# Reading a Nanobody Interface on a TnsA Endonuclease N-Terminal Domain

The surface covered here is mixed. Strands supply much of it, a helix runs alongside, and loops close the edges. Greasy patches lie beside acidic and basic side chains, so a binder has to offer both packing and well-placed charge. The target is the TnsA endonuclease N-terminal domain-containing protein from Eubacteriales, and the binder is a nanobody, a single antibody domain that reaches out with three loops, CDR1, CDR2 and CDR3.

Every structure below, and every rise, fall or tie, is a computer's estimate; nothing has been measured at the bench.

Target sequence: MRKQIQKERCTKIKLEKCPRVCCLYDKVQLAVARMLNADPSIVQIECNIPLSLDEIPNDDLNLPSETYTTDFVIHFTDGKTAVREAVFRSHLSRPSVAERLELSRRYWQQQGIDDWGIIIDKERVP

Starting nanobody, the first baseline: QVQLQESGGGLVQAGGSLRLSCAASGNISRIFIVGWYRQAPGKEREFVAAIPNNGIAAYADSVKGRFTISRDNAKNTVYLQMNSLKPEDTAVYYCASGSEKYWGQGTQVTVSS

Residues are numbered sequentially along each chain as shown, not by an antibody scheme.

In the starting model, CDR1 places F32 on the target's I49, V73, W108 and Q111, while R30 pairs with the target's E55. CDR2 lies along the target's P19, R20, Q44 and E46. In CDR3, S99 meets the target's T81, E100 pairs with K80, and K101 pairs with D114. The framework residues Y37 and F47 rest near the target's G79.

Each variant is compared with the running baseline, which changes only when a variant beats it.

## 1. N54D/Y102F

Problem: Two swaps arrive together. In CDR2, N54 becomes an aspartate of similar size but with a negative charge. In CDR3, Y102 loses its hydroxyl and becomes phenylalanine. What happens?

Solution: Computed binding goes down, and the baseline stays as it is. Before the swaps, N54 makes a backbone hydrogen bond to the target's R20, and Y102 only grazes the target's G112. The variant's model is too uncertain to read new contacts from, so the contacts don't explain the fall, and neither swap can be singled out.

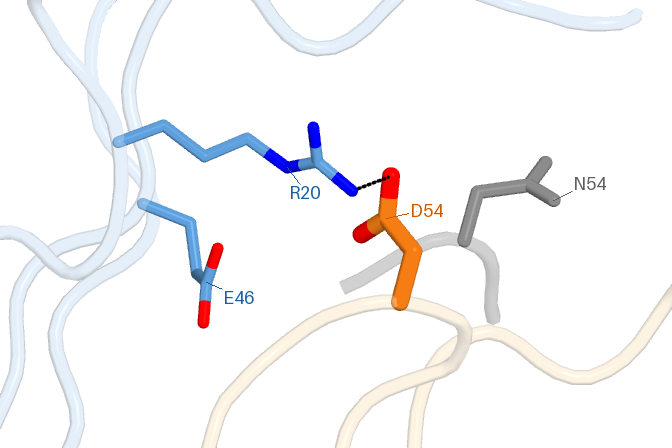
Close-up of N54D near the target's R20 and E46, with the old side chain in gray, the new one in orange and the target's residues in blue. Only one of the repeated predictions is pictured each time, with dashes for its possible hydrogen bonds; some don't hold up in repeat predictions, and the text doesn't count them.

## 2. G98H

Problem: G98 sits in CDR3 and has no side chain. The swap gives it histidine's ring. Is there room?

Solution: Computed binding goes down by a large margin, so G98 stays. The glycine lies lightly against the target's Q111 and G112. No reliable placement emerges for H98, but a likely reason for the drop is bulk: a ring has to fit where there was almost nothing.

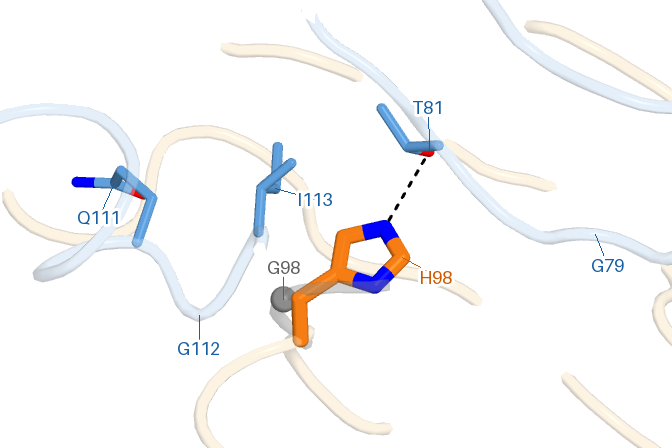
Close-up of G98H with the target's G79, T81, Q111, G112 and I113.

## 3. I33S/G98D

Problem: I33, a greasy CDR1 residue, becomes the small, polar serine, while G98 in CDR3 becomes aspartate. How does the pair fare?

Solution: Down again, and steeply; neither swap is kept. In the baseline, I33 packs against the target's H75, and G98 lies close to Q111 and G112. The model of the variant is not dependable at either position. Lost greasy surface at 33 and added bulk at 98 could both contribute, but this pair cannot separate them.

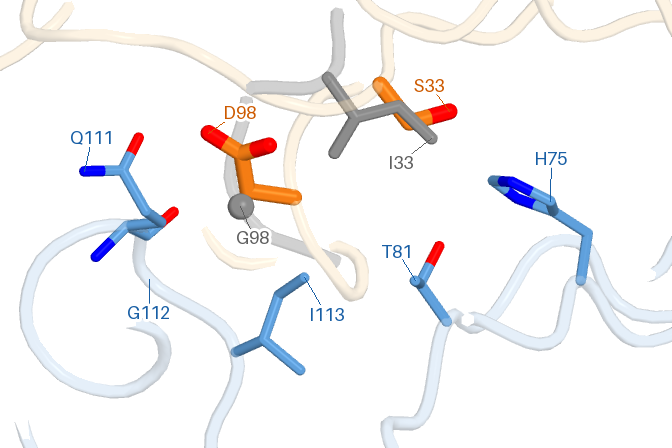
Close-up of I33S/G98D with the target's H75, T81, Q111, G112 and I113.

## 4. F32Y

Problem: F32 sits in CDR1. The swap keeps the aromatic ring and adds a hydroxyl. Does a polar group help or hurt here?

Solution: Computed binding goes up, and F32Y joins the baseline. Y32 keeps all the packing of F32, on the target's I49, V73, W108 and Q111, along with the backbone hydrogen bond to Q111. It also gains a hydrogen bond to the target's E46. Elsewhere, N54 picks up a hydrogen bond to E46, while I56 loses its backbone hydrogen bond to Q44. The likely benefit is a polar group added at no cost to the ring's packing.

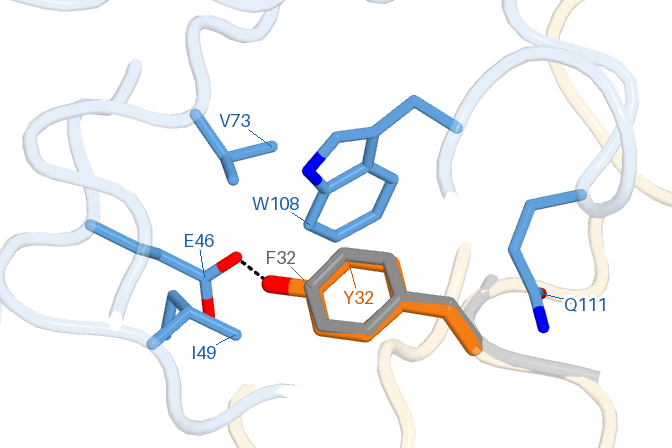
Close-up of F32Y with the target's E46, I49, V73, W108 and Q111.

## 5. S99R

Problem: S99, a small CDR3 residue, becomes the long, positively charged arginine. Can the interface take it?

Solution: It appears not: computed binding goes down sharply, and S99 is retained. This serine is busy. Its side chain hydrogen-bonds to the backbone of the target's T81, it packs on T81 and I113, and its backbone bonds to that of G112. Where R99 would settle is unclear in the model. Size is the probable problem, since arginine is far larger than the serine it replaces.

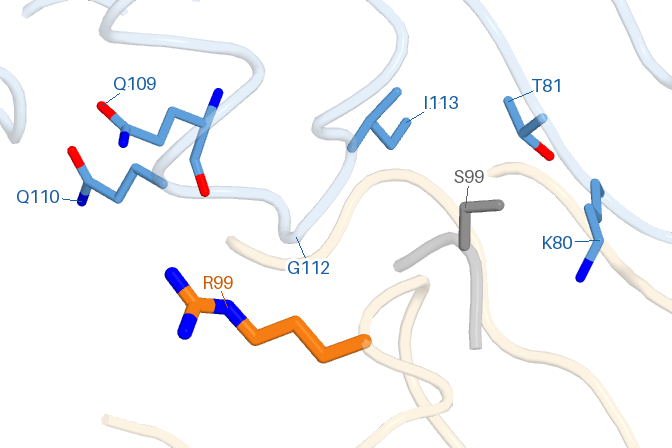
Close-up of S99R, with the variant laid onto the earlier design's pose, and the target's K80, T81, Q109, Q110, G112 and I113.

## 6. Y32R/E100D

Problem: The CDR1 tyrosine at 32 becomes arginine, and the CDR3 glutamate at 100 becomes aspartate, which has the same charge on a shorter side chain. What is the combined effect?

Solution: Computed binding goes down a long way, and both original residues stay. Y32 had its ring on the target's I49, V73, W108 and Q111 and a hydrogen bond to E46; E100 had packing and a salt bridge with K80. The new side chains have no trustworthy positions. Losing the aromatic ring is a plausible cost, but the shorter acid may matter too, and the pair does not say how much.

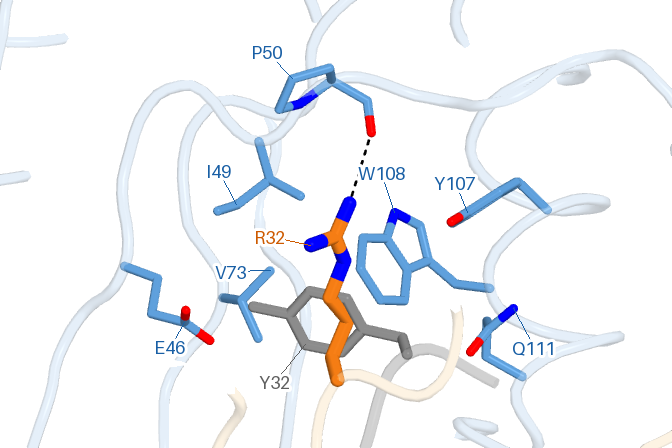
Close-up of Y32R with the target's E46, I49, P50, V73, Y107, W108 and Q111.

## 7. I56N

Problem: I56 lies in CDR2. The swap exchanges a greasy side chain for a polar one. Is that a loss?

Solution: No, computed binding goes up, and I56N is carried forward beside F32Y. I56 packs on the target's P19 and R20; N56 keeps P19, gives up R20 and makes a backbone hydrogen bond to Q44. There are costs elsewhere, as Y32 loses its hydrogen bond to E46 and P52 its packing there. On balance, a polar residue may simply suit this polar stretch of the target better than isoleucine.

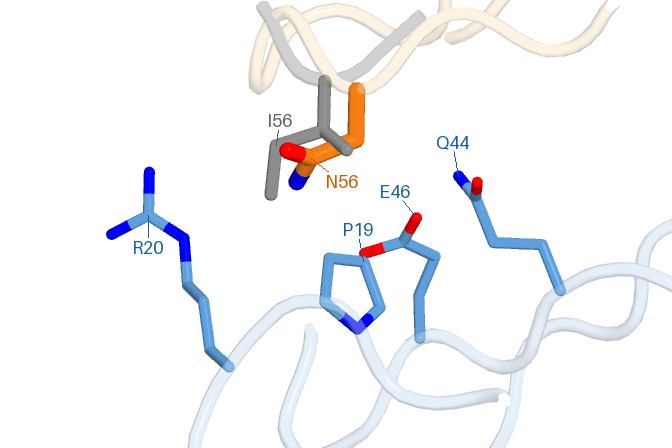
Close-up of I56N with the target's P19, R20, Q44 and E46.

## 8. P52L

Problem: P52, also in CDR2, becomes leucine, which is still greasy but larger and more flexible. Does the extra reach pay?

Solution: Computed binding goes down, so the proline remains. P52 lies only loosely near the target's Q44, E46 and H75, whereas L52 packs on E46. The gain comes with a loss next door, where N56 no longer makes its backbone hydrogen bond to Q44. That lost bond may outweigh the new contact, which sets a greasy side chain against a charged one.

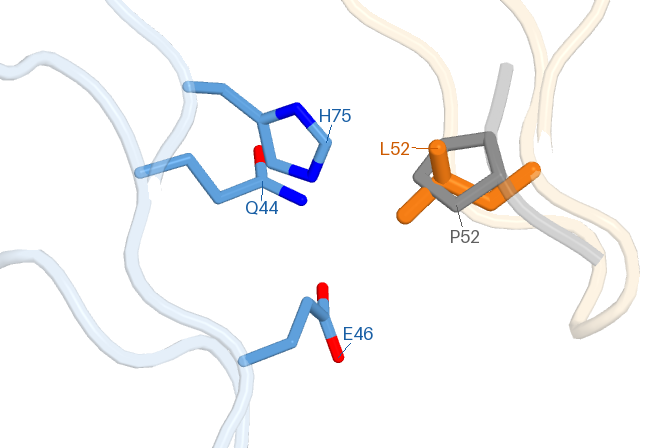
Close-up of P52L with the target's Q44, E46 and H75.

## 9. S99Y

Problem: Position 99 in CDR3 returns, this time with tyrosine. Can a large, uncharged aromatic do what serine does?

Solution: Computed binding falls heavily, and S99 stays. The serine's bonds to the backbones of the target's T81 and G112, and its packing on T81 and I113, are what is at stake. The modelled position of Y99 cannot be relied on. With no charge to blame this time, bulk again looks like the likely obstacle.

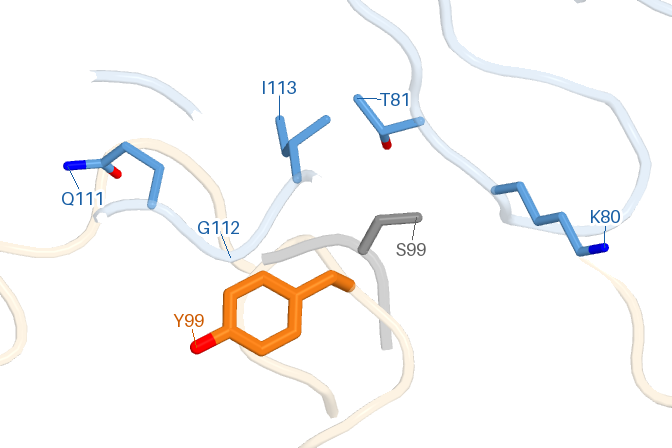
Close-up of S99Y with the target's K80, T81, Q111, G112 and I113.

## 10. S99T

Problem: Threonine is serine with one extra methyl group. Is so small a swap at position 99 tolerated?

Solution: Even this sends computed binding down by a large amount, and the baseline is unchanged. T99 packs on the target's K80 and T81, but the hydrogen bond to T81's backbone, the backbone pairing with G112 and the packing on I113 all disappear. E100 also loses its salt bridge with K80. Y32 regains its hydrogen bond to E46 and P52 its packing there, without making up the difference. The extra methyl may be enough to disturb a close fit.

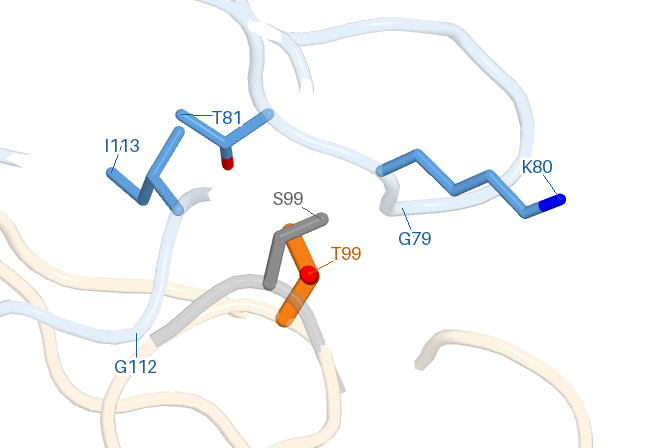
Close-up of S99T with the target's G79, K80, T81, G112 and I113.

## 11. N56I/K101R

Problem: N56 in CDR2 goes back to isoleucine, while K101 in CDR3 becomes arginine, keeping its positive charge. What does the pair do?

Solution: Computed binding goes down markedly, and neither swap is kept. Oddly, both positions keep their listed contacts: residue 56 with the target's P19 and Q44, residue 101 with G112 and D114. The changes lie elsewhere. N54 trades its hydrogen bond to E46 for a backbone one to R20, and S99 loses its backbone bond to G112 and its packing on I113. The disturbed S99 may account for part of the fall, but the contacts don't show which swap causes it.

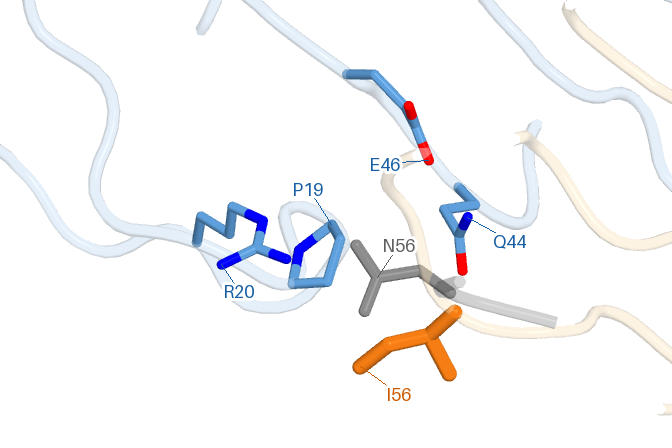
Close-up of N56I with the target's P19, R20, Q44 and E46.

## 12. R30S

Problem: R30 in CDR1 is long and positively charged. The swap makes it a short, neutral serine. How much rests on that arginine?

Solution: A great deal, it seems, as computed binding goes down by a large margin and R30 is kept. The arginine packs on the target's E55 and forms a salt bridge with it. S30 retains only the backbone hydrogen bond to Q111. With a single swap the inference is fairly direct: the target's acid loses its positive partner.

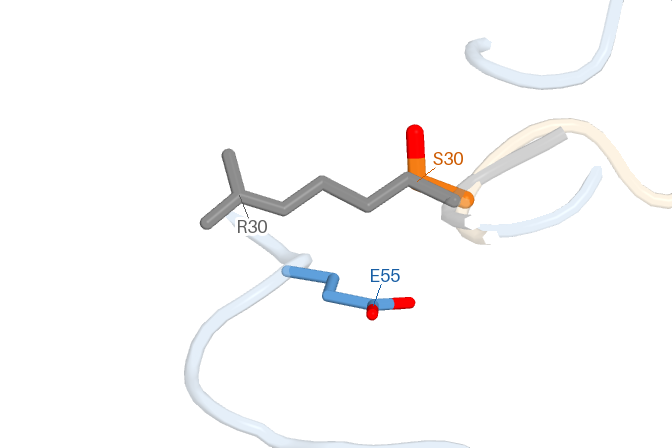
Close-up of R30S with the target's E55.

## 13. I33L/S99T

Problem: Threonine returns at 99, now with I33 in CDR1 changed to leucine, a greasy residue of equal size but different shape. Does the combination work?

Solution: Computed binding again goes down steeply, and the baseline holds. L33 packs on the target's H75 and T81, which I33 merely brushes. T99 hydrogen-bonds to the backbone of G112 but loses serine's contacts with T81 and I113, and the salt bridge from E100 to K80 goes too. S99T alone already carries a large penalty, so the fuller packing of L33 does not rescue it. What I33L does by itself remains unknown.

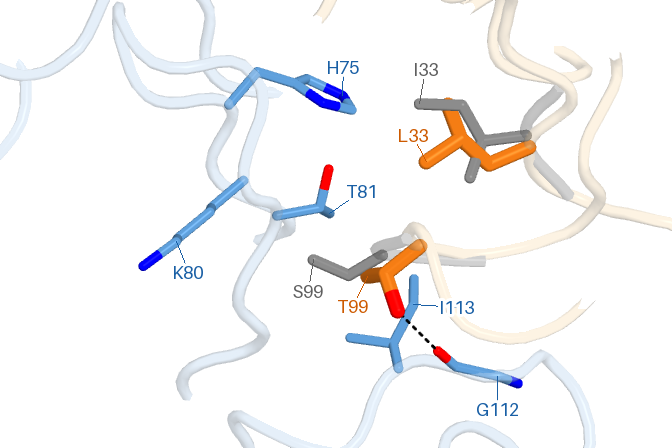
Close-up of S99T/I33L with the target's H75, K80, T81, G112 and I113.

## 14. N54Y/A58N

Problem: Two CDR2 swaps come together. N54 becomes a large aromatic tyrosine, and the small A58 becomes a polar asparagine. Do they help?

Solution: Computed binding goes up, and both swaps enter the baseline. N54 has a hydrogen bond to the target's E46; Y54 instead packs on I49 and P50 and makes a backbone hydrogen bond to R20. A58 has no lasting contact, whereas N58 hydrogen-bonds to Q44. Y32 regains its bond to E46, and P52 packs on E46 and H75, though N56 gives up P19. Added aromatic packing and a new polar contact both look useful, but their shares cannot be divided.

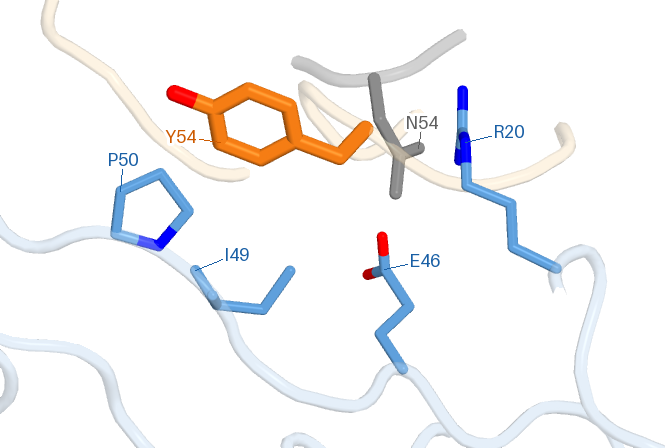
Close-up of N54Y with the target's R20, E46, I49 and P50.

## 15. S99N

Problem: Asparagine at 99 is polar like serine, and somewhat larger. Is polarity enough?

Solution: Not quite: computed binding goes down, though less severely than with the other swaps tried at 99. N99 keeps everything S99 has, namely the packing on the target's T81, the hydrogen bond to its backbone and the backbone pairing with G112, and it adds packing on K80. The contacts therefore don't explain the loss. S99 stays.

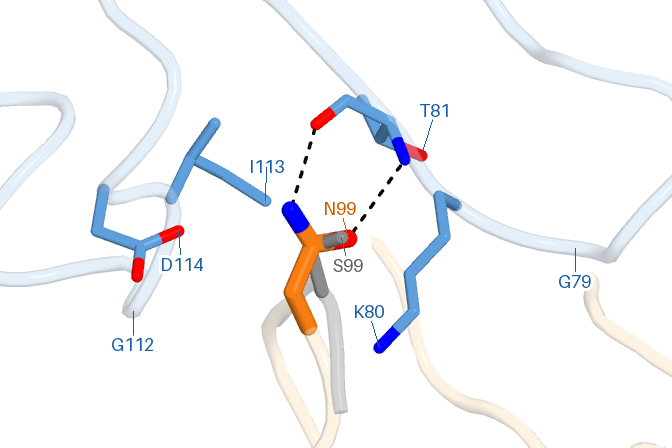
Close-up of S99N with the target's G79, K80, T81, G112, I113 and D114.

## 16. Y102K

Problem: Y102, near the end of CDR3, exchanges its aromatic ring for lysine's flexible, charged chain. What follows?

Solution: Computed binding goes down, and the tyrosine is kept. Y102 packs on the target's G112, while K102 has no lasting contact. The effects spread, with Y32 losing H75 and S99 losing both its packing on T81 and its hydrogen bond to that residue's backbone. Lysine probably cannot replace the ring's broad packing surface.

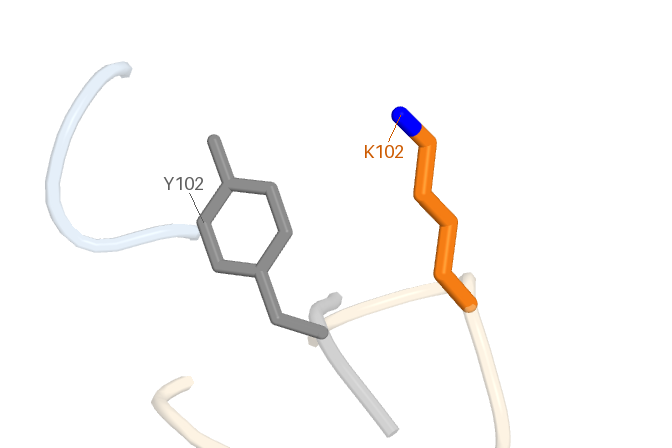
Close-up of Y102K, with the old binder laid onto the new pose and no target residue close enough to be drawn.

## 17. K101R

Problem: K101 in CDR3 becomes arginine, this time alone. Does it matter which positive residue sits here?

Solution: Hardly, since computed binding stays about level; with no gain, the baseline keeps its lysine. K101 packs on the target's G112 and pairs with D114. R101 keeps the packing but not the modelled salt bridge. The positive charge remains in the neighborhood of D114, which may be why so little changes.

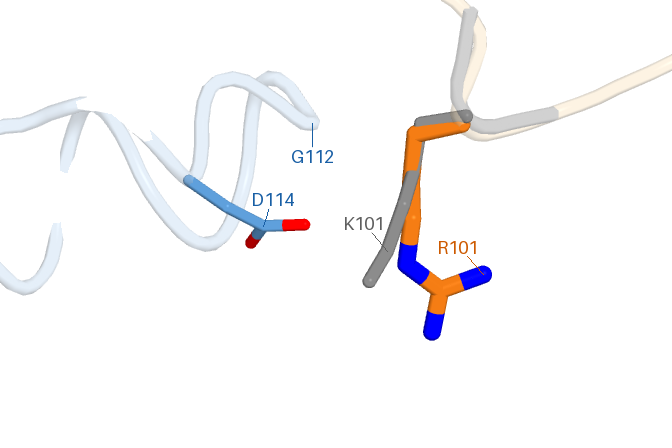
Close-up of K101R with the target's G112 and D114.

## 18. K101Q

Problem: Now the same lysine becomes glutamine, which is polar but uncharged. Is the charge needed?

Solution: Computed binding goes down, and K101 stays. Q101 has no steady contact with the target, so both the packing on G112 and the salt bridge with D114 are gone. Y32 also loses H75, S99 its hydrogen bond to T81's backbone, and E100 its salt bridge with K80. Beside the arginine result, this suggests that a positive charge is what counts here.

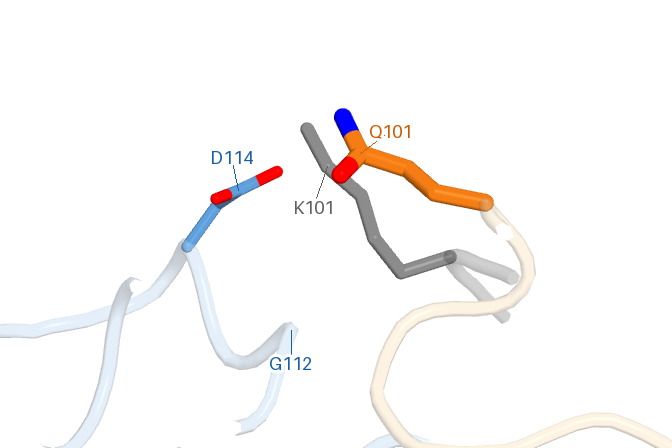
Close-up of K101Q with the target's G112 and D114.

## 19. I31S/G55P

Problem: In CDR1, the greasy I31 becomes serine. In CDR2, the flexible G55 becomes the rigid proline. How does the pair do?

Solution: Computed binding goes down, and neither swap is adopted. Residue 31 sits at the fringe near the target's Q111 before and after. G55 has a backbone hydrogen bond to E46; P55 loses it, packing on P19, Q44 and E46 instead. Y32 gains packing on E46 but loses H75, Y54 loses P50, and Y102 loses G112. Proline's backbone is less able to hydrogen-bond, which may contribute, though I31S is not ruled out.

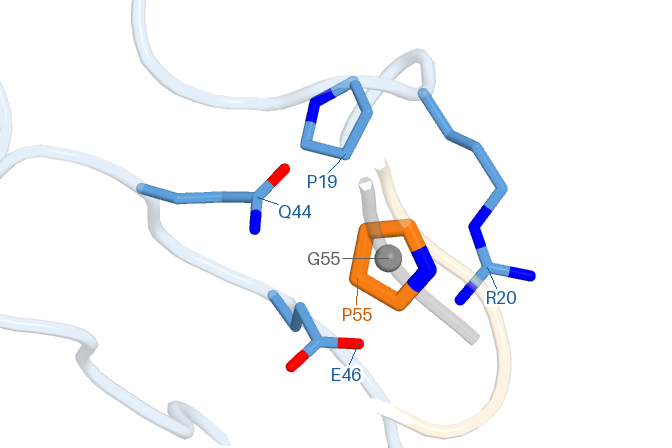
Close-up of G55P with the target's P19, R20, Q44 and E46.

## The resulting design

The best design is the baseline left standing, carrying F32Y, N54Y, I56N and A58N. Its computed binding is far above that of the start, and its modelled interface is a confident one.

Final nanobody: QVQLQESGGGLVQAGGSLRLSCAASGNISRIYIVGWYRQAPGKEREFVAAIPNYGNANYADSVKGRFTISRDNAKNTVYLQMNSLKPEDTAVYYCASGSEKYWGQGTQVTVSS

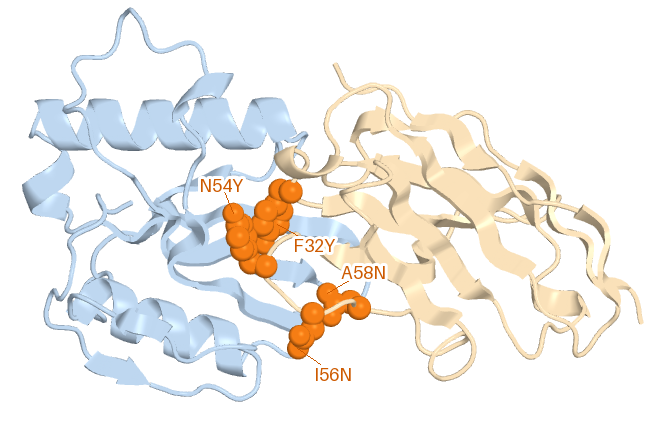
The whole final complex, with the target in pale blue, the binder in pale orange and the side chains that differ from the start as orange spheres.

## What this target wants from a binder

The predictions favor a binder that matches each patch of this surface with its own chemistry. In CDR1, they favor a positive residue at 30 to meet the target's acidic E55, and an aromatic at 32 to cover I49, V73, W108 and Q111. Tyrosine does better there than phenylalanine.

In CDR2, they favor asparagine over isoleucine at 56 and proline over leucine at 52. Tyrosine at 54 and asparagine at 58 are favored as a pair, beside the target's I49, P50 and Q44. Glycine at 55 is the safer choice, although its only replacement was tried alongside another swap.

CDR3 is the least forgiving loop. Serine at 99 beats arginine, tyrosine, threonine and asparagine, so enlarging it is best avoided. Glycine at 98 should probably stay bare: histidine does badly there, and aspartate does badly in a pair. Position 101 wants a positive charge near D114, with lysine and arginine about equal, and tyrosine at 102 is preferred to lysine. E100 pairs with the target's K80, but its own weight was never isolated.

Some questions stay open. Positions 31 and 33 changed only in company, and the framework contacts of Y37 and F47 were never tested. The broader lesson is that a new contact is not always a gain: several variants add one and still lose computed binding, often while contacts elsewhere slip.